# Design review: an antibody Fv against an Asgard B box-type domain-containing protein

Target, a B box-type domain-containing protein from the Asgard group (possibly one domain of it): MYHVAASSCEICGEDEMHLVSCKMCGAYVCPQCVTHDTQLCLNCVEARCQICGEYLASRACNICGRLVCEDHGMKVDESTICDYCRKREA

Starting Fv: VH: QVQLVQSGAEVKKPGASVKVSCKASGYSLYAAFVHWVRQAPGQGLEWMGTIIVLFGTTNYAQKFQGRVSMTRDTSTSTVYMELSSLRYEDTAVYYCARPAPNLRASDLNISPTTMAYWGQGTLVTVSS VL: QSVLTQPASVSGSPGQSITISCTGTSSDIGRYDLVSWYQQHPGKAPKLMIYEVSKRPSGVSSRFSGSKSGNTASLTISGLQAEDEADYYCFSRASDLTWVFGGGTKLTVL

A model of the two together, with the target as the first chain:
């Protein structure tokens, strides 16, 4: 944890003296815009793979819209089917 | 805690366009999956389309293809729905809606089928 | 655009159970387990009651339950109360990559 020269939070825009860097994307954010346990900014928490949580999503499931990384979405032609929907299909 | 605030009511003439905004209050829409739904007076709910904010990817109901455009501005946490070539039957309340955001690092169970948070609605009246 | 078929109205007495049907096709209701139900009181935005066929969001009474058989989804309300009087809509994923609402059902509590 360190002090950063940037004066405003990259998510909410509020001026903040003690910005924290996101461990996933490097954005400088205020304490209210970062998770305390994993130090992820709220954008990355929402944009990560909704199956594993380990990587940023690169695609969305064509069936349910879940955001998925390369490891948790099966490509079918130009479509992506997430692991959750693939397991629910017969 | 999550609120979706929509732009105010509009009165338009036939043939004009309307652009409705939907902004998250106290939260970012960075990666949100946003539905647009309308309801004509005394009628049922009608799905218009979706936008996945992270990718800008849109999917429109066939009825609106060619007349609707859904866009986003990630810097202001706002999504937009624009409907062109307005007709009298486009008079309706227009809603934006989204699933509950996954704000905890440990929570991974988000379903885009859940329109859990709704904007207050925007009345668009098409009148000469 | 397809519309899922719901009865226009249903009614019941306080304390009874009622069921609202939502009939689609093998290309929507019958294909995916992605059905949700919305309650709407006059002048208000809809409220999510059931998602993914049978799951209930936090804060929704356990009197509300959902199920599906073949191409028909069902919303069941047990222990009917006056505040349950509202319009109810089903909503489903379709195989053409769209979403579709049912026509809506007006529930009257007598």
């Amino acid at each position: 944890m360190y002090h950063v020269a940037a004066s405003s939070c990259e998510i909410c825009g509020e001026d903040e003296m003690h910005l924290v860097s996101c461990k996933m994307c490097g954005a400088y954010v205020c304490p209210q815009c970062v998770t305390h346990d994993t130090q992820l900014c709220l954008n990355c928490v929402e944009a990560r793979c909704q199956i594993c949580g380990e990587y940023l999503a690169s695609r969305a499931c064509n069936i349910c819209g879940r955001l998925v990384c390369e490891d948790h979405g099966m490509k079918v032609d130009e479509s992506t089917i997430c692991d959750y929907c693939r397991k629910r299909e017969a | 805690q999550v609120q979706l605030v929509q732009s105010g009511a509009e009165v338009k003439k036939p043939g004009a366009s309307v652009k409705v905004s939907c902004k998250a209050s106290g939260y970012s829409l960075y990666a949100a999956f946003v539905h647009w739904v309308r309801q004509a007076p005394g009628q049922g709910l009608e799905w218009m389309g979706t936008i996945i904010v992270l990718f800008g990817t849109t999917n429109y109901a066939q009825k609106f293809q060619g007349r609707v455009s859904m866009t986003r501005d990630t810097s202001t946490s706002t999504v937009y729905m624009e409907l062109s070539s307005l007709r009298y039957e486009d008079t309706a309340v227009y809603y934006c809606a989204r699933p509950a955001p996954n704000l905890r690092a440990s929570d991974l169970n988000i379903s885009p089928t859940t329109m859990a948070y709704w904007g207050q609605g925007t009345l668009v009246t098409v009148s000469s | 655009q397809s519309v899922l078929t719901q009865p226009a109205s249903v009614s019941g007495s306080p304390g009874q159970s009622i069921t609202i049907s939502c009939t689609g096709t093998s290309s929507d209701i019958g294909r995916y387990d992605l059905v949700s139900w919305y309650q709407q009181h006059p002048g208000k935005a809809p409220k999510l009651m059931i998602y993914e066929v049978s799951k209930r969001p936090s804060g929704v009474s356990s009197r509300f339950s959902g199920s599906k058989s073949g191409n028909t989804a069902s919303l069941t309300i047990s222990g009917l109360q006056a505040e349950d009087e509202a319009d109810y809509y089903c909503f489903s994923r379709a195989s053409d990559l769209t979403w579709v609402f049912g026509g809506g059902t007006k529930l009257t509590v007598l």

Binder residues carry the prefix H: (heavy chain) or L: (light chain), and target residues have none. Numbering runs sequentially along each chain and follows no antibody scheme. All structures and binding outcomes here were computed predictions, not measurements.

The site included a helix bearing Asn43, Glu46 and Ala47, which faced CDR-H1 and formed a salt bridge with H:Arg98 through Glu46. H:Phe55 of CDR-H2 lay against strand residues Ser58, Arg59 and Leu67. CDR-H3 and the light chain shared the segment from Asn62 to Arg66, while CDR-L1 reached Arg88 near the C-terminus.

Each mutant was built on, and compared with, the best design up to that point, called the working design.

## The Glu46 helix and the Asn62 loop

The first mutant combined H:p.Ser106Arg and L:p.Tyr32Phe. H:Ser106 had no lasting contact, and L:Tyr32 rested against Ile63. Predicted binding was on par with the starting design, which was retained. The arginine only grazed Arg48, and H:Pro112 lost its packing against Cys64. Phenylalanine still covered Ile63, suggesting that the ring sufficed for that contact.

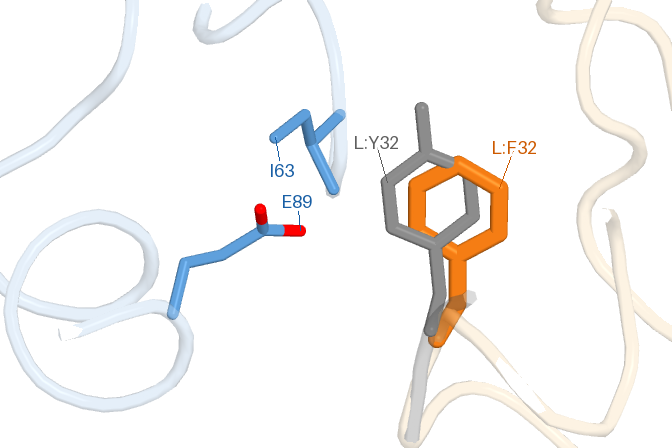
L:p.Tyr32Phe is shown with the old side chain in gray, the new one in orange, and target residues Ile63 and Glu89 in blue. In every panel, a dashed line is a polar contact in that particular model; a bond that most other predictions lack is treated as absent in the text.

Next came H:p.Ser28Thr and L:p.Arg93His. The serine had hydrogen-bonded to Asn43, and the arginine to the backbone of Asn62 and Ile63. The prediction suggested better binding, and both swaps entered the working design. Threonine kept the Asn43 bond and added packing against Leu42, plausibly through its extra methyl group. Histidine traded the backbone bonds for packing against Ile63. Elsewhere, backbone hydrogen bonds linked H:Ala32 to Glu46 and H:Asn102 to Arg48, and L:Arg31 formed a salt bridge with Glu89. Neither swap could be credited alone.

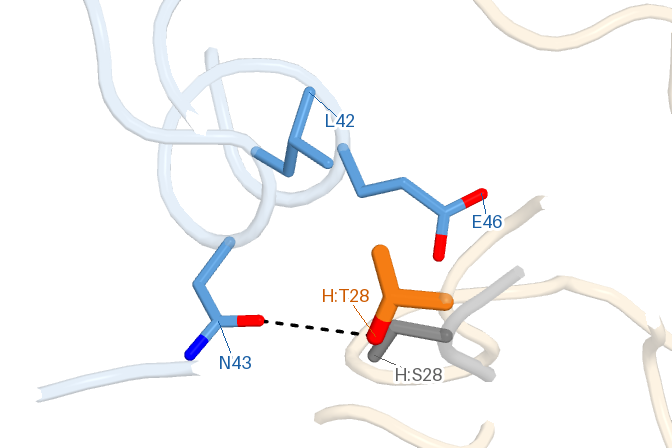
H:p.Ser28Thr is shown with target residues Leu42, Asn43 and Glu46.

H:p.Tyr27Trp and L:p.Asp96Asn replaced a tyrosine that skimmed Leu42, Val45 and Glu46 and an aspartate that skimmed Asn62 and Ser79. Compared with the working design, this mutant showed essentially no change in predicted affinity and was set aside. Tryptophan hydrogen-bonded to Glu46, while asparagine only brushed Asn62 and Ile63. Another bond to an already engaged glutamate apparently added little.

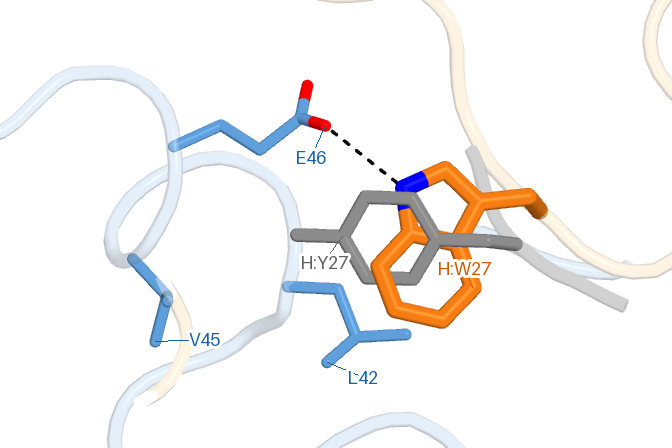
H:p.Tyr27Trp is shown with target residues Leu42, Val45 and Glu46.

H:p.Asn102Trp was paired with L:p.Leu97Gly. H:Asn102 had made a backbone hydrogen bond to Arg48, and L:Leu97 had held Asn62 through both packing and a main-chain bond. This form was predicted to grip the target less tightly and was dropped. Tryptophan lay against Glu46 and Gln50 without the Arg48 bond, glycine scarcely reached Asn62, and the H:Ala32 bond to Glu46 disappeared. The new packing probably failed to repay these losses.

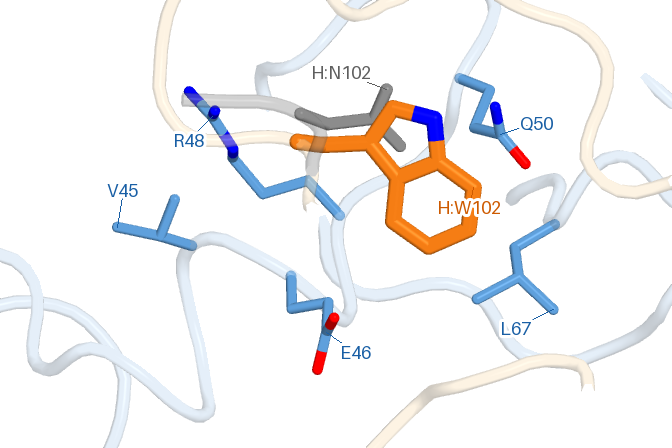
H:p.Asn102Trp is shown with target residues Val45, Glu46, Arg48, Gln50 and Leu67.

## The Ala47 surface and CDR-H3 at Gln50 and Arg66

H:p.Ala31Ser, H:p.Ile110Tyr and L:p.Leu97Phe came together. The alanine had nestled against Glu46 and Ala47, the isoleucine had a backbone bond to Gln50, and the leucine held Asn62. The set was predicted to be detrimental to binding and was not kept. Serine retained only a faint contact with Glu46. Tyrosine packed against Gln50 and phenylalanine against Asn62 and Ser79, but both positions lost their backbone bonds, as did H:Ala32 and H:Asn102. Aromatic contact again seemed a poor exchange for backbone bonding.

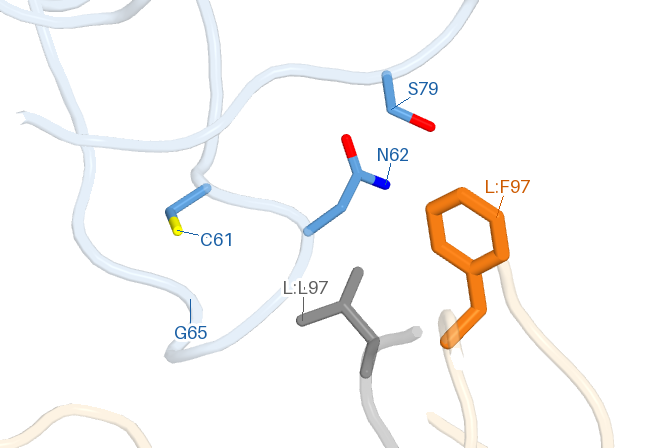
L:p.Leu97Phe is shown with target residues Cys61, Asn62, Gly65 and Ser79.

H:p.Ala31Val and H:p.Asn109Arg altered the same helix-facing alanine and an asparagine with a backbone bond to Arg66. In modelled binding, they made the binder inferior to the working design, which stood. Arginine preserved the Arg66 bond, but valine made no stable contact. H:Thr28 came away from Leu42 and Asn43, and H:Tyr30 from Ala47, suggesting that the branched side chain displaced CDR-H1.

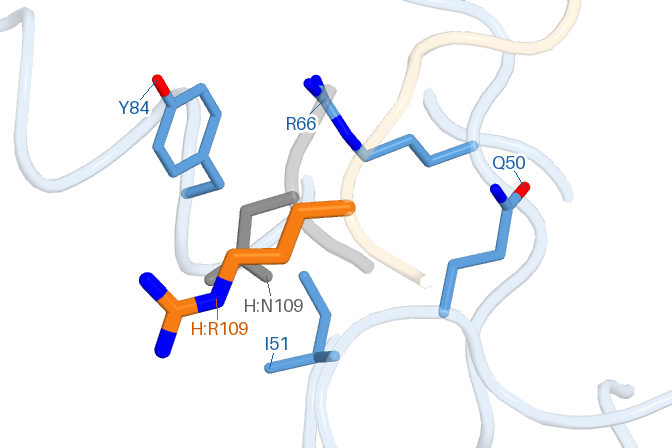
H:p.Asn109Arg is shown with target residues Gln50, Ile51, Arg66 and Tyr84.

H:p.Asn109Lys and H:p.Ser111Asp replaced that Arg66-bonded asparagine and a serine lightly touching Cys64 and Arg66. The binder was predicted to be about as tight as the working design, so neither swap was adopted. Lysine had no steady partner, aspartate merely brushed Arg66, and the H:Ile110 bond to Gln50 was lost. These backbone bonds therefore looked dispensable here, although new H:Phe55 packing against Ala60 may have compensated.

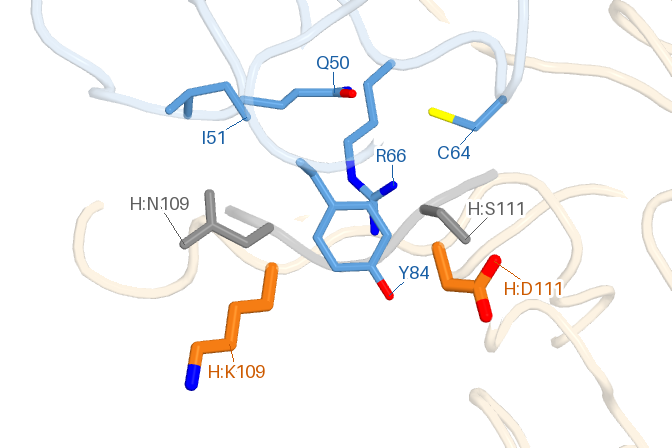
H:p.Asn109Lys and H:p.Ser111Asp are shown with target residues Gln50, Ile51, Cys64, Arg66 and Tyr84.

H:p.Ala31Trp and H:p.Ser111Trp changed the alanine on Glu46 and Ala47 and the serine beside Cys64 and Arg66. The calculation suggested far poorer binding, and the mutant was discarded. H:Trp111 packed against Arg66, but H:Trp31 only grazed Glu46. H:Thr28 and H:Tyr30 lost the same helix contacts as with valine, which pointed to limited room at H:31 without isolating it.

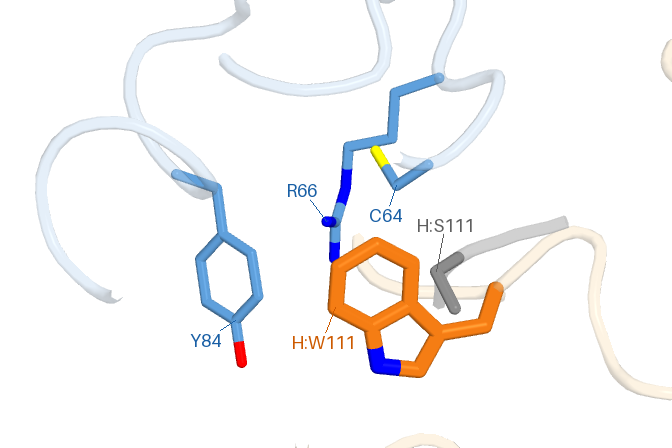
H:p.Ser111Trp is shown with target residues Cys64, Arg66 and Tyr84.

## Heavy-chain positions around Glu46 and Cys64

H:p.Arg98Met and H:p.Ser111Pro replaced the salt-bridge partner of Glu46 and the serine bordering Cys64 and Arg66. Against the working design, computed affinity was about unchanged, and the pair was not carried forward. Methionine made no lasting contact, while proline packed against Arg66. H:Tyr27 and H:Thr28 gained hydrogen bonds to Glu46, perhaps standing in for the salt bridge.

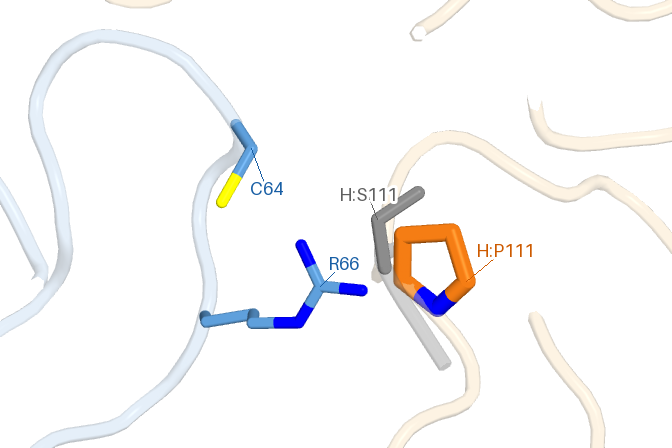
H:p.Ser111Pro is shown with target residues Cys64 and Arg66.

H:p.Leu29Thr and L:p.Ser95Pro changed residues in glancing contact with Glu46 and Asn62, respectively. This form was expected to hold the target less tightly and was dropped. Neither new residue engaged the target steadily, and H:Tyr30 lost Ala47. The leucine may have supported the shape of CDR-H1, or proline may have distorted CDR-L3.

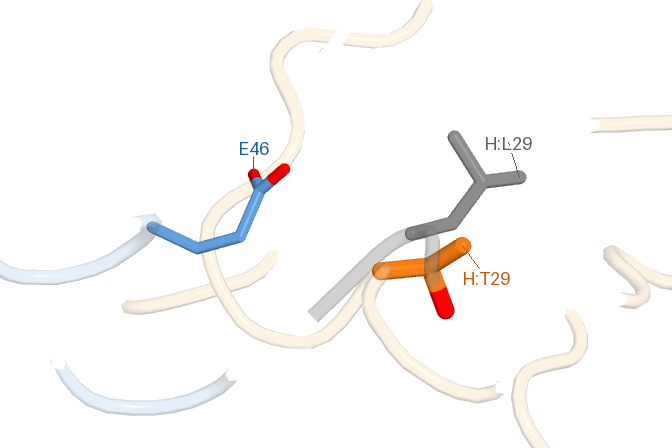
H:p.Leu29Thr is shown with target residue Glu46.

Another mutant combined H:p.Thr28Lys, H:p.Asn109Arg and H:p.Pro112Gly. The threonine had engaged Leu42 and Asn43, the asparagine had bonded to Arg66, and the proline had lain against Gly65 and Arg66. Together the swaps were predicted to harm binding, and none was kept. Lysine turned to Ile11, packing there and bonding to its backbone. Arginine kept the Arg66 bond, and glycine exchanged the proline's packing for a main-chain bond with Cys64. A lost helix anchor and a more flexible CDR-H3 were both plausible causes.

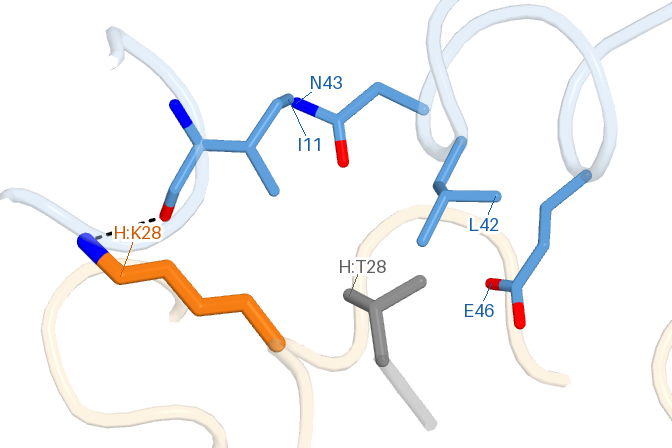
H:p.Thr28Lys is shown with target residues Ile11, Leu42, Asn43 and Glu46.

## The Gly65 backbone and the Gln50 loop

H:p.Phe33Asn, H:p.Ala100Pro and H:p.Ile110Leu were made together. The phenylalanine had covered Gly65, the alanine had no stable contact, and the isoleucine had its backbone bond to Gln50. For predicted binding, this mutant was superior, and it became the working design. Asparagine hydrogen-bonded to the Gly65 backbone, leucine kept the Gln50 bond, and H:Phe55 gained Ala60. A small amide may suit the accessible backbone of a glycine, and proline, still without a steady contact, may have stiffened CDR-H3. Their contributions were not separated.

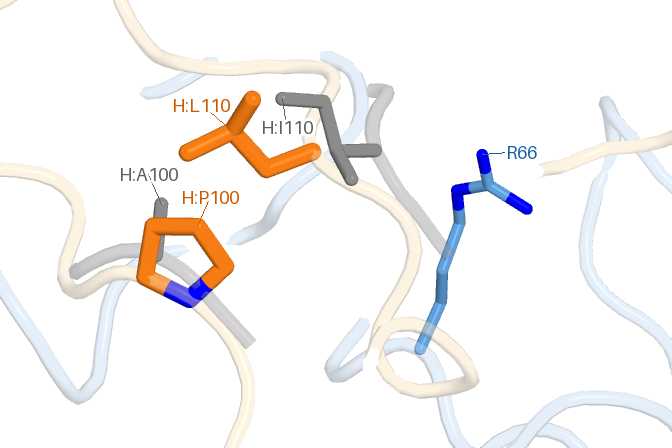
H:p.Ile110Leu and H:p.Ala100Pro are shown with target residue Arg66.

H:p.Pro101Lys, H:p.Ala105Gln and H:p.Leu110Asp followed. Of the old residues, only the leucine had a regular partner, Gln50. Predicted binding was level with the working design, which stayed in place. Lysine found no partner, glutamine brushed Asp37, Thr38 and Arg48, and aspartate only skimmed Gln50. CDR-L1 gained contacts with Tyr84, Cys85 and Ala90, possibly offsetting the lost Gln50 bond.

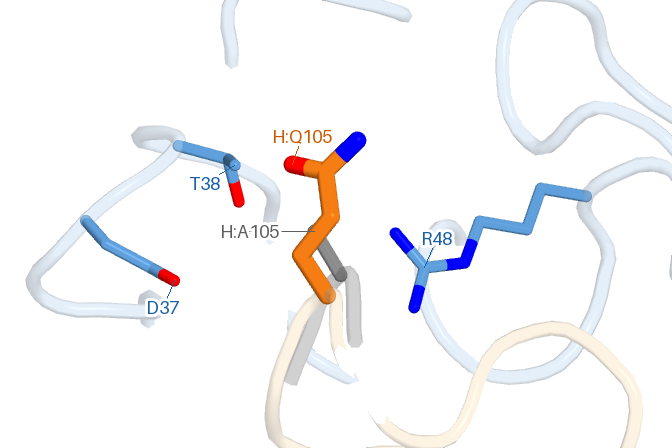
H:p.Ala105Gln is shown with target residues Asp37, Thr38 and Arg48.

## The middle of CDR-H1 and the Ile63 patch

H:p.Ala31Ile was paired with H:p.Asn109Gly. The alanine now had a backbone bond to Glu46 as well as its packing against Glu46 and Ala47, while the asparagine lightly touched Gln50 and Arg66. Modelling suggested much poorer binding, and both swaps were rejected. Isoleucine packed against Asn43, Glu46 and Ala47, and glycine made a backbone bond to Arg66. However, H:30 and H:31 lost their backbone bonds to Glu46, and H:Tyr30 left Ala47. The larger side chain may have reached the helix while holding the loop away from it.

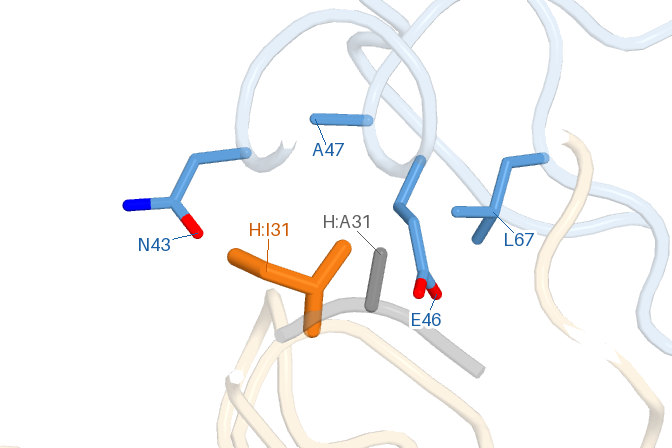
H:p.Ala31Ile is shown with target residues Asn43, Glu46, Ala47 and Leu67.

H:p.Ala32Pro and L:p.His93Tyr replaced an alanine that grazed Glu46 and a histidine that packed against Ile63 and bonded to its backbone. Relative to the working design, this binder showed a gain in predicted affinity, and both swaps were kept. Proline still only grazed Glu46, tyrosine covered Ile63 without the bond, and L:Leu97 lost its main-chain bond to Asn62. CDR-L1 gained contacts with Tyr84, Cys85 and Ala90, but these had also appeared in a neutral mutant. The contacts thus left the gain unexplained, though proline may have steadied CDR-H1.

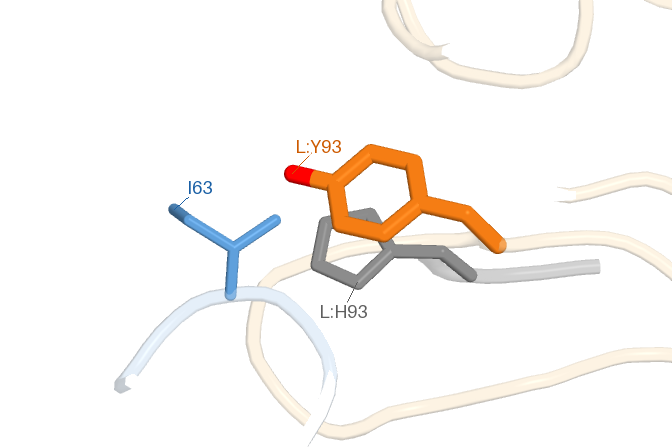
L:p.His93Tyr is shown with target residue Ile63.

## The whole interface

That mutant was the best overall, with a confidently modelled interface and far better predicted binding than the start. It carried H:p.Ser28Thr, H:p.Ala32Pro, H:p.Phe33Asn, H:p.Ala100Pro, H:p.Ile110Leu and, by way of histidine, L:p.Arg93Tyr.

Final Fv: VH: QVQLVQSGAEVKKPGASVKVSCKASGYTLYAPNVHWVRQAPGQGLEWMGTIIVLFGTTNYAQKFQGRVSMTRDTSTSTVYMELSSLRYEDTAVYYCARPPPNLRASDLNLSPTTMAYWGQGTLVTVSS VL: QSVLTQPASVSGSPGQSITISCTGTSSDIGRYDLVSWYQQHPGKAPKLMIYEVSKRPSGVSSRFSGSKSGNTASLTISGLQAEDEADYYCFSYASDLTWVFGGGTKLTVL

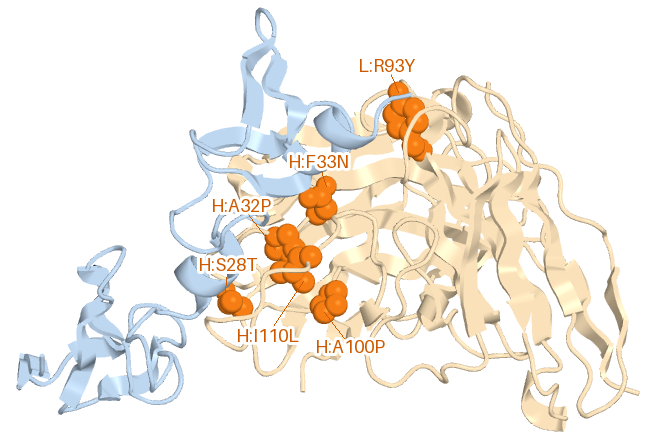
The final complex is shown with the target in pale blue, the binder in pale orange, and side chains that differ from the start as orange spheres.

The predictions favored a CDR-H1 lying close against the helix, with threonine at H:28 meeting Leu42 and Asn43, tyrosine at H:30 on Ala47, and a small alanine at H:31. As parts of combined swaps, they also favored an amide at H:33 for the Gly65 backbone, prolines at H:32 and H:100, and an aromatic ring at L:93 over Ile63.

The preferred model further relied on nonpolar packing from H:Leu54 and H:Phe55 around Leu67, H:Leu108 at Cys52 and Gly53, and H:Pro112, L:Tyr32, L:Leu34, L:Leu97 and L:Trp99 along Asn62 to Arg66. Opposite charges paired L:Glu52 with Arg66, L:Asp33 with Arg88, L:Arg31 with Glu89, and H:Arg98 with Glu46, although that last bridge appeared replaceable. Most of these positions were never varied.

The predictions argued most consistently against replacing H:Ala31 or pulling H:Tyr30 off Ala47, since every mutant that did either fared worse, albeit always with more than one swap. Mutants replacing L:Leu97, H:Leu29 or H:Pro112, or placing lysine at H:28, were also disfavored. Overall, the predictions favored a close fit of the loops to the target over bulk added simply to make more contact.